The target was the sigma-E factor regulatory protein RseB from Chromobacteriaceae.

Target sequence: MRVVPLIGVLMFGAACAAHAEDDMQLLRNVGNAGRQQPLDGTYLHQMNGTLETFRIVRQGQGDNVREKRTSLDGPTREVVRKGRELTCFAPDKRALMACKISAMRLFPALLPDDLDDITRSYALKRTGHDRVAKRDCQWLDLQPRDAQRYTMRMCIEPATYLPLKVMTLSPRGDAVEQFTFTDVELGGVKDKRAYASRLSQRFQLRSGASAGARRRPLRKAR

Starting binder sequence: MTMEELEQAFREILRAISDLDFLVRLKRYSPKYATFEDIKEQAKIIIEMLEDFVEDVEELEKQ

This is the structural model for those sequences.
Amino acid sequence: MRVVPLIGVLMFGAACAAHAEDDMQLLRNVGNAGRQQPLDGTYLHQMNGTLETFRIVRQGQGDNVREKRTSLDGPTREVVRKGRELTCFAPDKRALMACKISAMRLFPALLPDDLDDITRSYALKRTGHDRVAKRDCQWLDLQPRDAQRYTMRMCIEPATYLPLKVMTLSPRGDAVEQFTFTDVELGGVKDKRAYASRLSQRFQLRSGASAGARRRPLRKAR
Amino acid sequence: MTMEELEQAFREILRAISDLDFLVRLKRYSPKYATFEDIKEQAKIIIEMLEDFVEDVEELEKQ
């Protein structure tokens, strides 16, 4: 007789523990990919009926990361990251202010650093699949425990954990802000000149830890 | 100046107002990430853009 019911119980228990660990690890992986994944992409940002287009290029790892985000319409701006340093570049003071505000929303790195605060305030739910920028992705919803708060939805590319699309929904379910890649190539741009700026006005936003995820909390409903 | 250029100037004003909305909400819900000075600076930029817009309309009237 080779029936071992105890093995079935152990496998069941291990699966439950793996799912709980997988959810927190998924948030860590999504945050890391948003800050670190080498890429060359074009994305749209929509809020309040306005639409802006950006290019982002990134290469390197950790403190050797180089990243440049370039506005393709609206006020001319570039946000350059060199390791822990984040700098805005613009042609004039008006555009520099637009750059500083853009740097508060550094898609695809939109998760705040404090993931424990996220899990206290929000429930994580996988809510379906989609196709964004010709890539398969899985929707991950941060559903607020307080019904007056906004929901964040992220469509996550499964091989890389890269957010391909992020939406902020009102309590009624209306999209109030969204970011979406229209095109993205993984592997980045190796030419160091791609990360330089020729714009005359500059303002250093950050020196130190991770710049990609700072200063963007999840929105509250009014 | 053309009407197309005037429409583009208006879209730029809408983007600036959208940024002001974001700053106000950020100050309310995450005040360590935005200041009232940020809000005032953006509002003053929008005022300047609207003044420029009036001048653009006046220029079109003369054509």
């Amino acid at each position: 007789m080779r029936v071992v019911p105890l093995i079935g119980v152990l496998m069941f228990g291990a699966a439950c523990a793996a799912h709980a660990e997988d959810d927190m690890q998924l948030l860590r992986n999504v945050g890391n990919a948003g800050r670190q994944q080498p890429l060359d992409g074009t994305y749209l940002h929509q809020m309040n009926g306005t639409l802006e287009t950006f290019r982002i290029v990134r290469q390197g790892q950790g403190d050797n990361v180089r990243e440049k985000r370039t506005s393709l319409d609206g006020p001319t701006r570039e946000v350059v990251r060199k390791g822990r340093e984040l700098t805005c570049f613009a042609p004039d003071k008006r555009a520099l202010m637009a750059c500083k505000i853009s740097a508060m929303r550094l898609f695809p790195a939109l998760l705040p650093d404090d993931l424990d605060d996220i899990t206290r305030s929000y429930a994580l739910k996988r809510t379906g699949h989609d196709r964004v920028a010709k890539r398969d992705c899985q929707w991950l919803d941060l559903q607020p425990r307080d019904a007056q708060r906004y929901t964040m939805r992220m469509c996550i590319e499964p091989a890389t954990y890269l957010p391909l699309k992020v939406m902020t929904l009102s309590p009624r379910g209306d999209a109030v802000e969204q970011f979406t890649f229209t095109d993205v190539e993984l592997g980045g741009v190796k030419d160091k000149r791609a990360y330089a700026s020729r714009l005359s006005q500059r303002f250093q936003l950050r020196s130190g830890a991770s710049a990609g995820a700072r200063r963007r909390p999840l929105r509250k409903a009014r | 100046m053309t009407m197309e250029e005037l429409e583009q100037a208006f879209r730029e004003i809408l983007r600036a107002i959208s940024d002001l909305d974001f700053l106000v909400r950020l100050k309310r819900y995450s005040p360590k990430y935005a200041t009232f000075e940020d809000i005032k600076e953006q509002a003053k930029i929008i005022i300047e853009m609207l003044e420029d817009f009036v001048e653009d309309v006046e220029e079109l009237e003369k054509q």

All structures and outcomes described here were predicted computationally, and none was measured.

Round 1 made four replacements in the binder: aspartate 19 to serine, aspartate 21 to leucine, tyrosine 29 to phenylalanine and glutamate 48 to histidine. Predicted affinity decreased sharply. Binder Asp19 and Glu48 had formed salt bridges with target Arg105 and Arg94, while Asp21 and Tyr29 had hydrogen-bonded to target Asn48 and the Ala221 backbone. The variant could not be placed reliably, perhaps because so much polar pairing was removed together. The starting design remained the baseline.

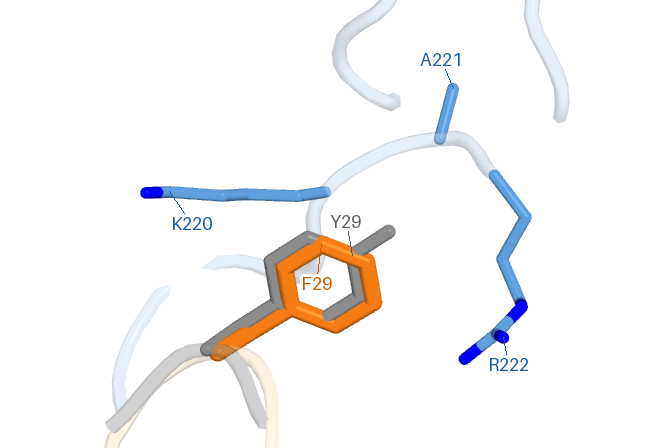
Tyrosine 29 to phenylalanine, overlaid on the earlier pose near target Lys220, Ala221 and Arg222, with the old side chain gray, the new one orange and target residues blue. Each close-up shows one of several predicted models, with close polar atoms joined by dashes; the text goes by what most predictions agree on, which may be fewer bonds.

Round 2 changed aspartate 19 to leucine and leucine 26 to tyrosine. This variant was predicted to bind more weakly and was dropped. Binder Asp19 had rested against target Ile101 while pairing with Arg105, and binder Leu26 had touched target Pro217. Leucine could suit Ile101 but cannot balance an arginine's charge. With no dependable pose, that loss could not be separated from the added bulk at position 26.

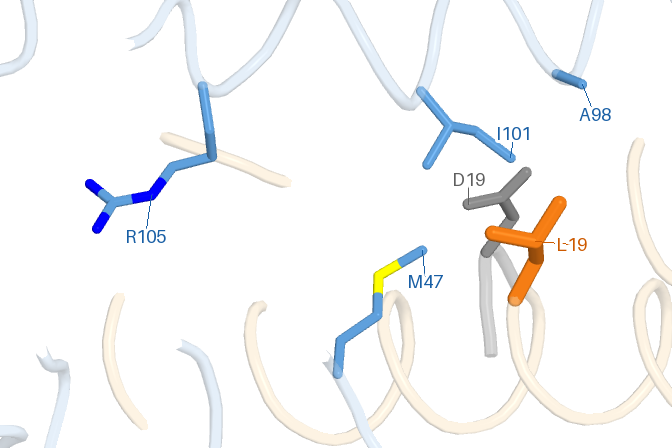
Aspartate 19 to leucine, with target Met47, Ala98, Ile101 and Arg105.

Round 3 changed serine 18 to asparagine in the binder's first helix. Predicted affinity increased. The serine had hydrogen-bonded to the target's Met47 backbone and Asn48. Asparagine kept those bonds, added one to Thr50 and lay against Met47, suggesting that its longer amide reached this polar patch better. The pose also shifted, bringing binder Asp21 against target Met47, and binder Arg25 against target Tyr150 and into a salt bridge with Glu177. Packing against target Pro217 and Lys220 was lost. This design became the baseline.

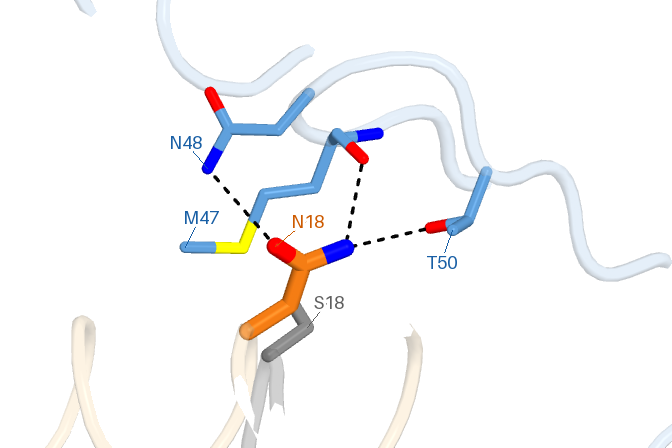
Serine 18 to asparagine, with target Met47, Asn48 and Thr50.

Round 4 combined leucine 14 to lysine, arginine 15 to phenylalanine, aspartate 21 to glutamate and tyrosine 33 to lysine. The combination outperformed the baseline in silico. Binder position 15 gave up a salt bridge to target Glu52 and a hydrogen bond to the Leu51 backbone, but the new ring spread across Thr50, Glu52, Gly74 and Pro75. The longer binder Glu21 stayed against target Met47 while reaching Asn48 with a hydrogen bond. Binder Lys14 settled against target Thr50, binder Leu26 met target Met104, and position 33 still only grazed the surface. No replacement could be credited individually, and all four were carried forward.

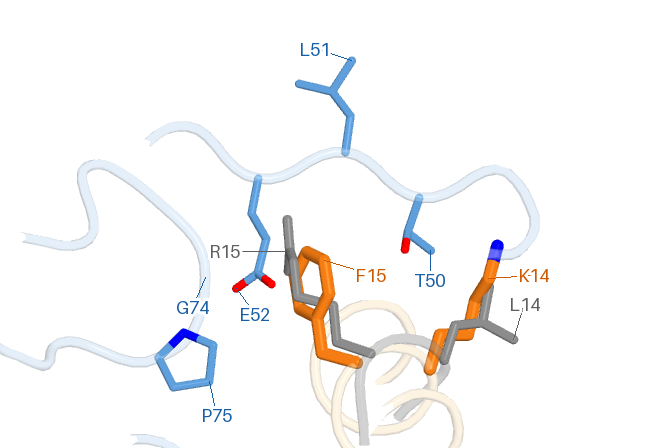
Arginine 15 to phenylalanine and leucine 14 to lysine, with target Thr50, Glu52, Gly74 and Pro75.

Round 5 changed glutamate 21 to arginine and phenylalanine 22 to isoleucine. Predicted affinity was much lower, and the baseline stood. Binder Phe22 had covered target Ile101, Met104 and Arg105, whereas the smaller isoleucine touched Met47 and Ile101. Binder Arg21 lay against target Met47 and Asn48 without the former hydrogen bond. As the pose moved, binder Asn18 lost its bonds to target Thr50 and the Met47 backbone, so the disturbance appeared to spread along the helix.

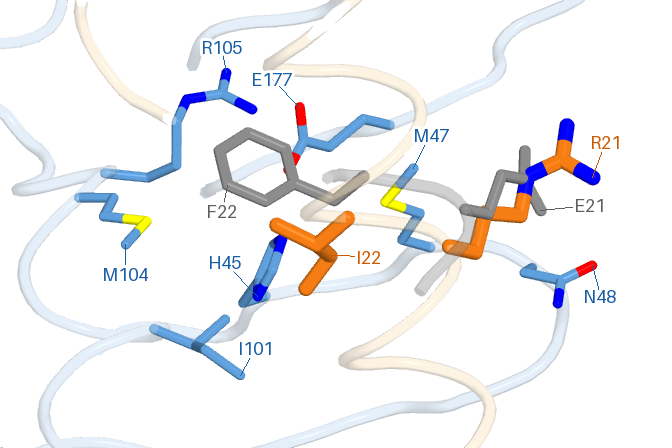
Phenylalanine 22 to isoleucine and glutamate 21 to arginine, with target Met47, Asn48, Ile101, Met104 and Arg105.

Round 6 changed isoleucine 45 to glutamate in the second helix. The replacement was predicted to diminish binding and was not kept. Both side chains contacted target Arg94 and Met97, and glutamate even added a salt bridge to Arg94. Partly burying a charge beside methionine may have cost more than the bridge returned, especially as binder Glu48 and Asp52 already paired with that arginine.

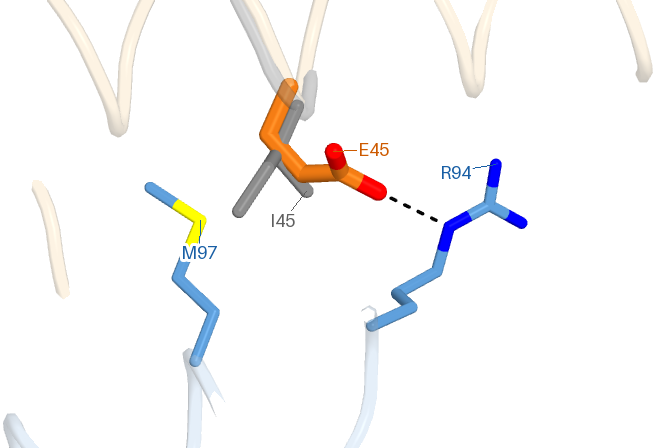
Isoleucine 45 to glutamate, with target Arg94 and Met97.

Round 7 changed leucine 23 to methionine in the first helix. The variant underperformed in silico, so leucine stayed. Leucine had sat against target Ile101 and Met104, while methionine touched Met97 and Ile101. Both are hydrophobic, so the branched shape of leucine, or its contact with Met104, probably made the difference.

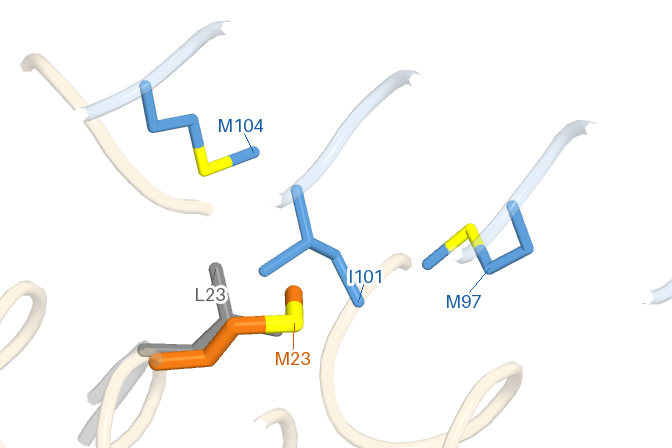
Leucine 23 to methionine, with target Met97, Ile101 and Met104.

Round 8 changed phenylalanine 15 to leucine and arginine 28 to lysine. The design was predicted to bind more tightly and became the baseline. Binder Leu15 retained only the contact with target Glu52, and Lys28 made no lasting contact where arginine had hydrogen-bonded to target Gln148. Elsewhere, binder Arg11 gained a hydrogen bond to the target's Leu51 backbone. That bond may have helped, but contacts at the replaced positions did not explain the gain.

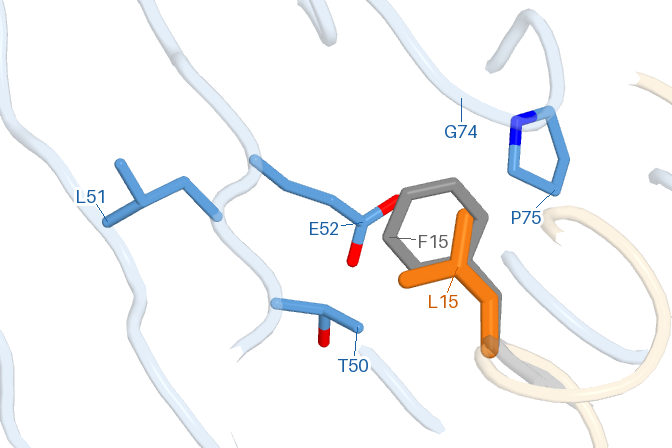
Phenylalanine 15 to leucine, with target Thr50, Leu51, Glu52, Gly74 and Pro75.

Round 9 combined glutamate 21 to methionine, lysine 28 to arginine, glutamate 41 to glutamine and isoleucine 45 to valine. Predicted affinity decreased greatly, and none was retained. Binder Glu21 had hydrogen-bonded to target Asn48, a role methionine fills poorly. Binder Glu41 and Ile45 had both leaned on target Met97, and valine offered less surface for this. The variant had no reliable placement, leaving the cause uncertain.

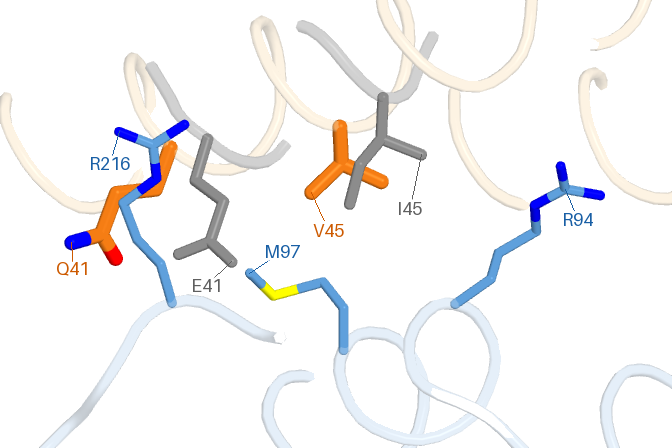
Isoleucine 45 to valine and glutamate 41 to glutamine, with target Arg94, Met97 and Arg216.

Round 10 changed aspartate 19 to glutamine and glutamate 41 to glutamine. The variant was predicted to bind far more weakly and was set aside. Neutral amides replaced the acids that had faced target Arg105 and Met97, and no convincing pose emerged. Losing the salt bridge to Arg105 was a plausible cause, although the replacement at position 41 could also have contributed.

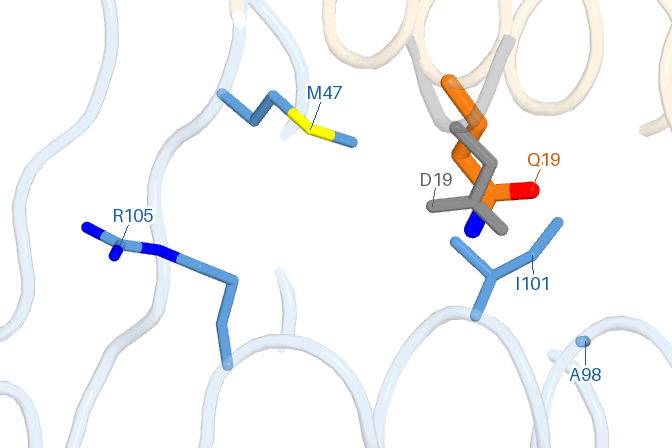
Aspartate 19 to glutamine, with target Met47, Ala98, Ile101 and Arg105.

Round 11 combined lysine 14 to tyrosine, lysine 32 to tyrosine, threonine 35 to serine and glutamine 42 to asparagine. Predicted affinity was lower. The binder took a different pose, in which loop position 32, previously without a stable partner, nestled against target Pro112, Ile118, Tyr122 and Met152. Binder position 14 lost target Thr50, position 42 moved from target Ile101 to Met104, and position 35 remained unengaged. The new hydrophobic contacts apparently did not compensate for the rearrangement, and the baseline was kept.

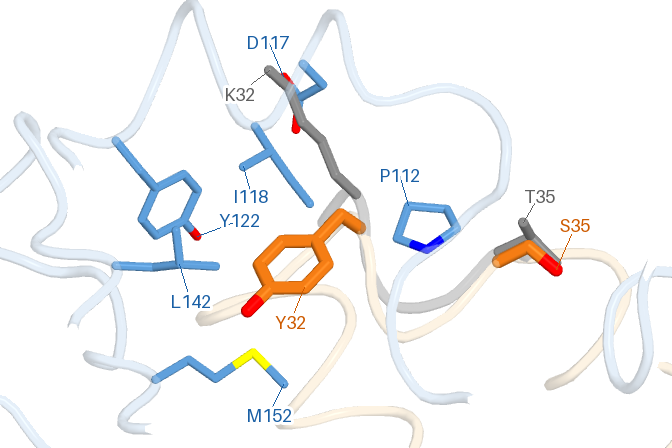
Lysine 32 to tyrosine and threonine 35 to serine, with the old binder overlaid on the new pose near target Pro112, Ile118, Tyr122 and Met152.

Round 12 changed threonine 35 to valine in the binder's loop. The replacement was predicted to diminish binding severely and was discarded. Thr35 had made no persistent contact with the target, yet the variant could not be positioned with confidence. Interface contacts offered no explanation, though the threonine hydroxyl may have supported the loop's own shape.

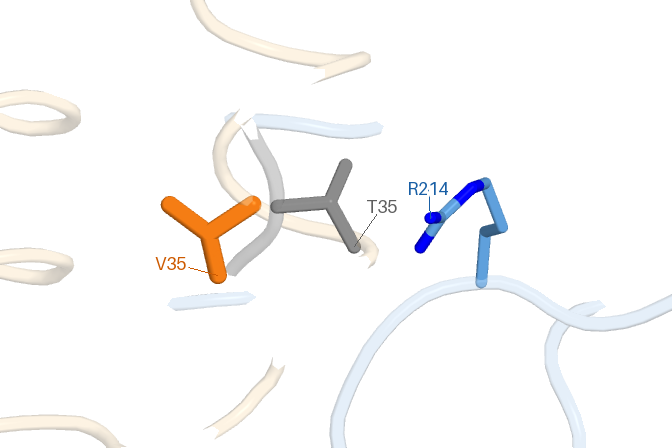
Threonine 35 to valine, overlaid on the earlier pose near target Arg214.

Round 13 combined glutamate 21 to leucine, arginine 25 to methionine, tyrosine 29 to isoleucine and glutamate 48 to tyrosine. The variant underperformed in silico by a wide margin. The new side chains all found packing partners on the target: Leu21 on Met47, Met25 on Tyr150 and Val176, Ile29 on Tyr150, and Tyr48 on Arg222. However, these positions lost their salt bridges to target Glu177 and Arg94 and their hydrogen bonds to Asn48 and the Gln148 backbone. Binder Asn18 also lost its bond to target Thr50. Nonpolar contact seemed a poor substitute for these pairings, and the baseline was unchanged.

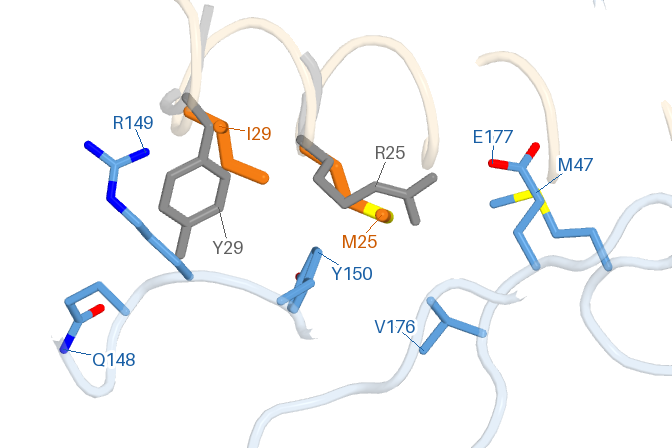
Arginine 25 to methionine and tyrosine 29 to isoleucine, with target Gln148, Arg149, Tyr150, Val176 and Glu177.

Round 14 changed phenylalanine 22 to aspartate and leucine 23 to phenylalanine. Predicted affinity was far lower, and neither was adopted. Both original side chains had covered target Ile101 and Met104. Aspartate would bring a charge to this hydrophobic patch, and phenylalanine might crowd it, but there was no trustworthy pose in which to check either idea.

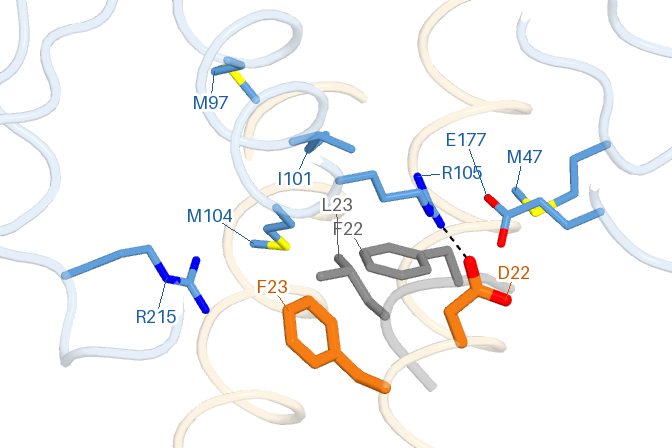
Phenylalanine 22 to aspartate and leucine 23 to phenylalanine, with target Met97, Ile101, Met104 and Arg105.

Round 15 combined aspartate 19 to arginine, leucine 26 to alanine, lysine 33 to isoleucine and aspartate 38 to glutamate. The variant was predicted to bind much more weakly and was dropped. Binder Arg19 would be expected to repel target Arg105, and Ala26 removed most of a side chain that had touched target Met104. Binder positions 33 and 38 had only brushed the target. These remained inferences, since the variant's placement was unresolved.

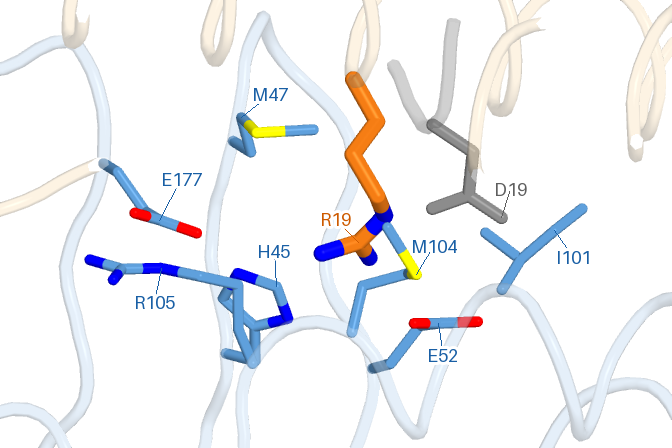
Aspartate 19 to arginine, with target Met47, Ile101, Met104 and Arg105.

The best design came from round 8, with a predicted affinity far higher than that of the start. It carried Lys14, Leu15, Asn18, Glu21, Lys28 and Lys33.

Final binder sequence: MTMEELEQAFREIKLAINDLEFLVRLKKYSPKKATFEDIKEQAKIIIEMLEDFVEDVEELEKQ

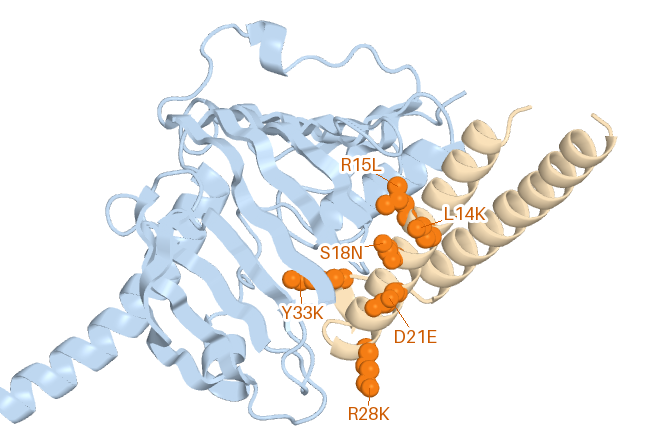
The whole final complex, with the target pale blue, the binder pale orange and side chains that differ from the start as orange spheres.

Overall, the predictions favored a first helix with a hydrophobic center flanked by matched polar groups. Binder Phe22, Leu23 and Leu26 covered the target's Ile101 and Met104 patch, beside an acidic Asp19 paired with target Arg105. Binder Asn18, the only gain isolated by a single replacement, hydrogen-bonded to target Met47, Asn48 and Thr50, with Glu21 also reaching Asn48. Binder Arg25 supplied a positive charge for target Glu177, and Tyr29 supplied a ring and hydrogen bond for the target's Gln148 to Tyr150 loop. On the second helix, the favored arrangement placed hydrophobic Ile45 against target Met97 and acidic Glu48 and Asp52 around target Arg94. Position 15 accepted nonpolar side chains without needing its salt bridge.

The predictions disfavored glutamate at binder position 45, methionine at 23 and valine at 35, each tested alone. Evidence from combined replacements also argued against removing the Asp19 charge, shrinking or charging Phe22, and trading the flanking hydrogen bonds and salt bridges for nonpolar contact.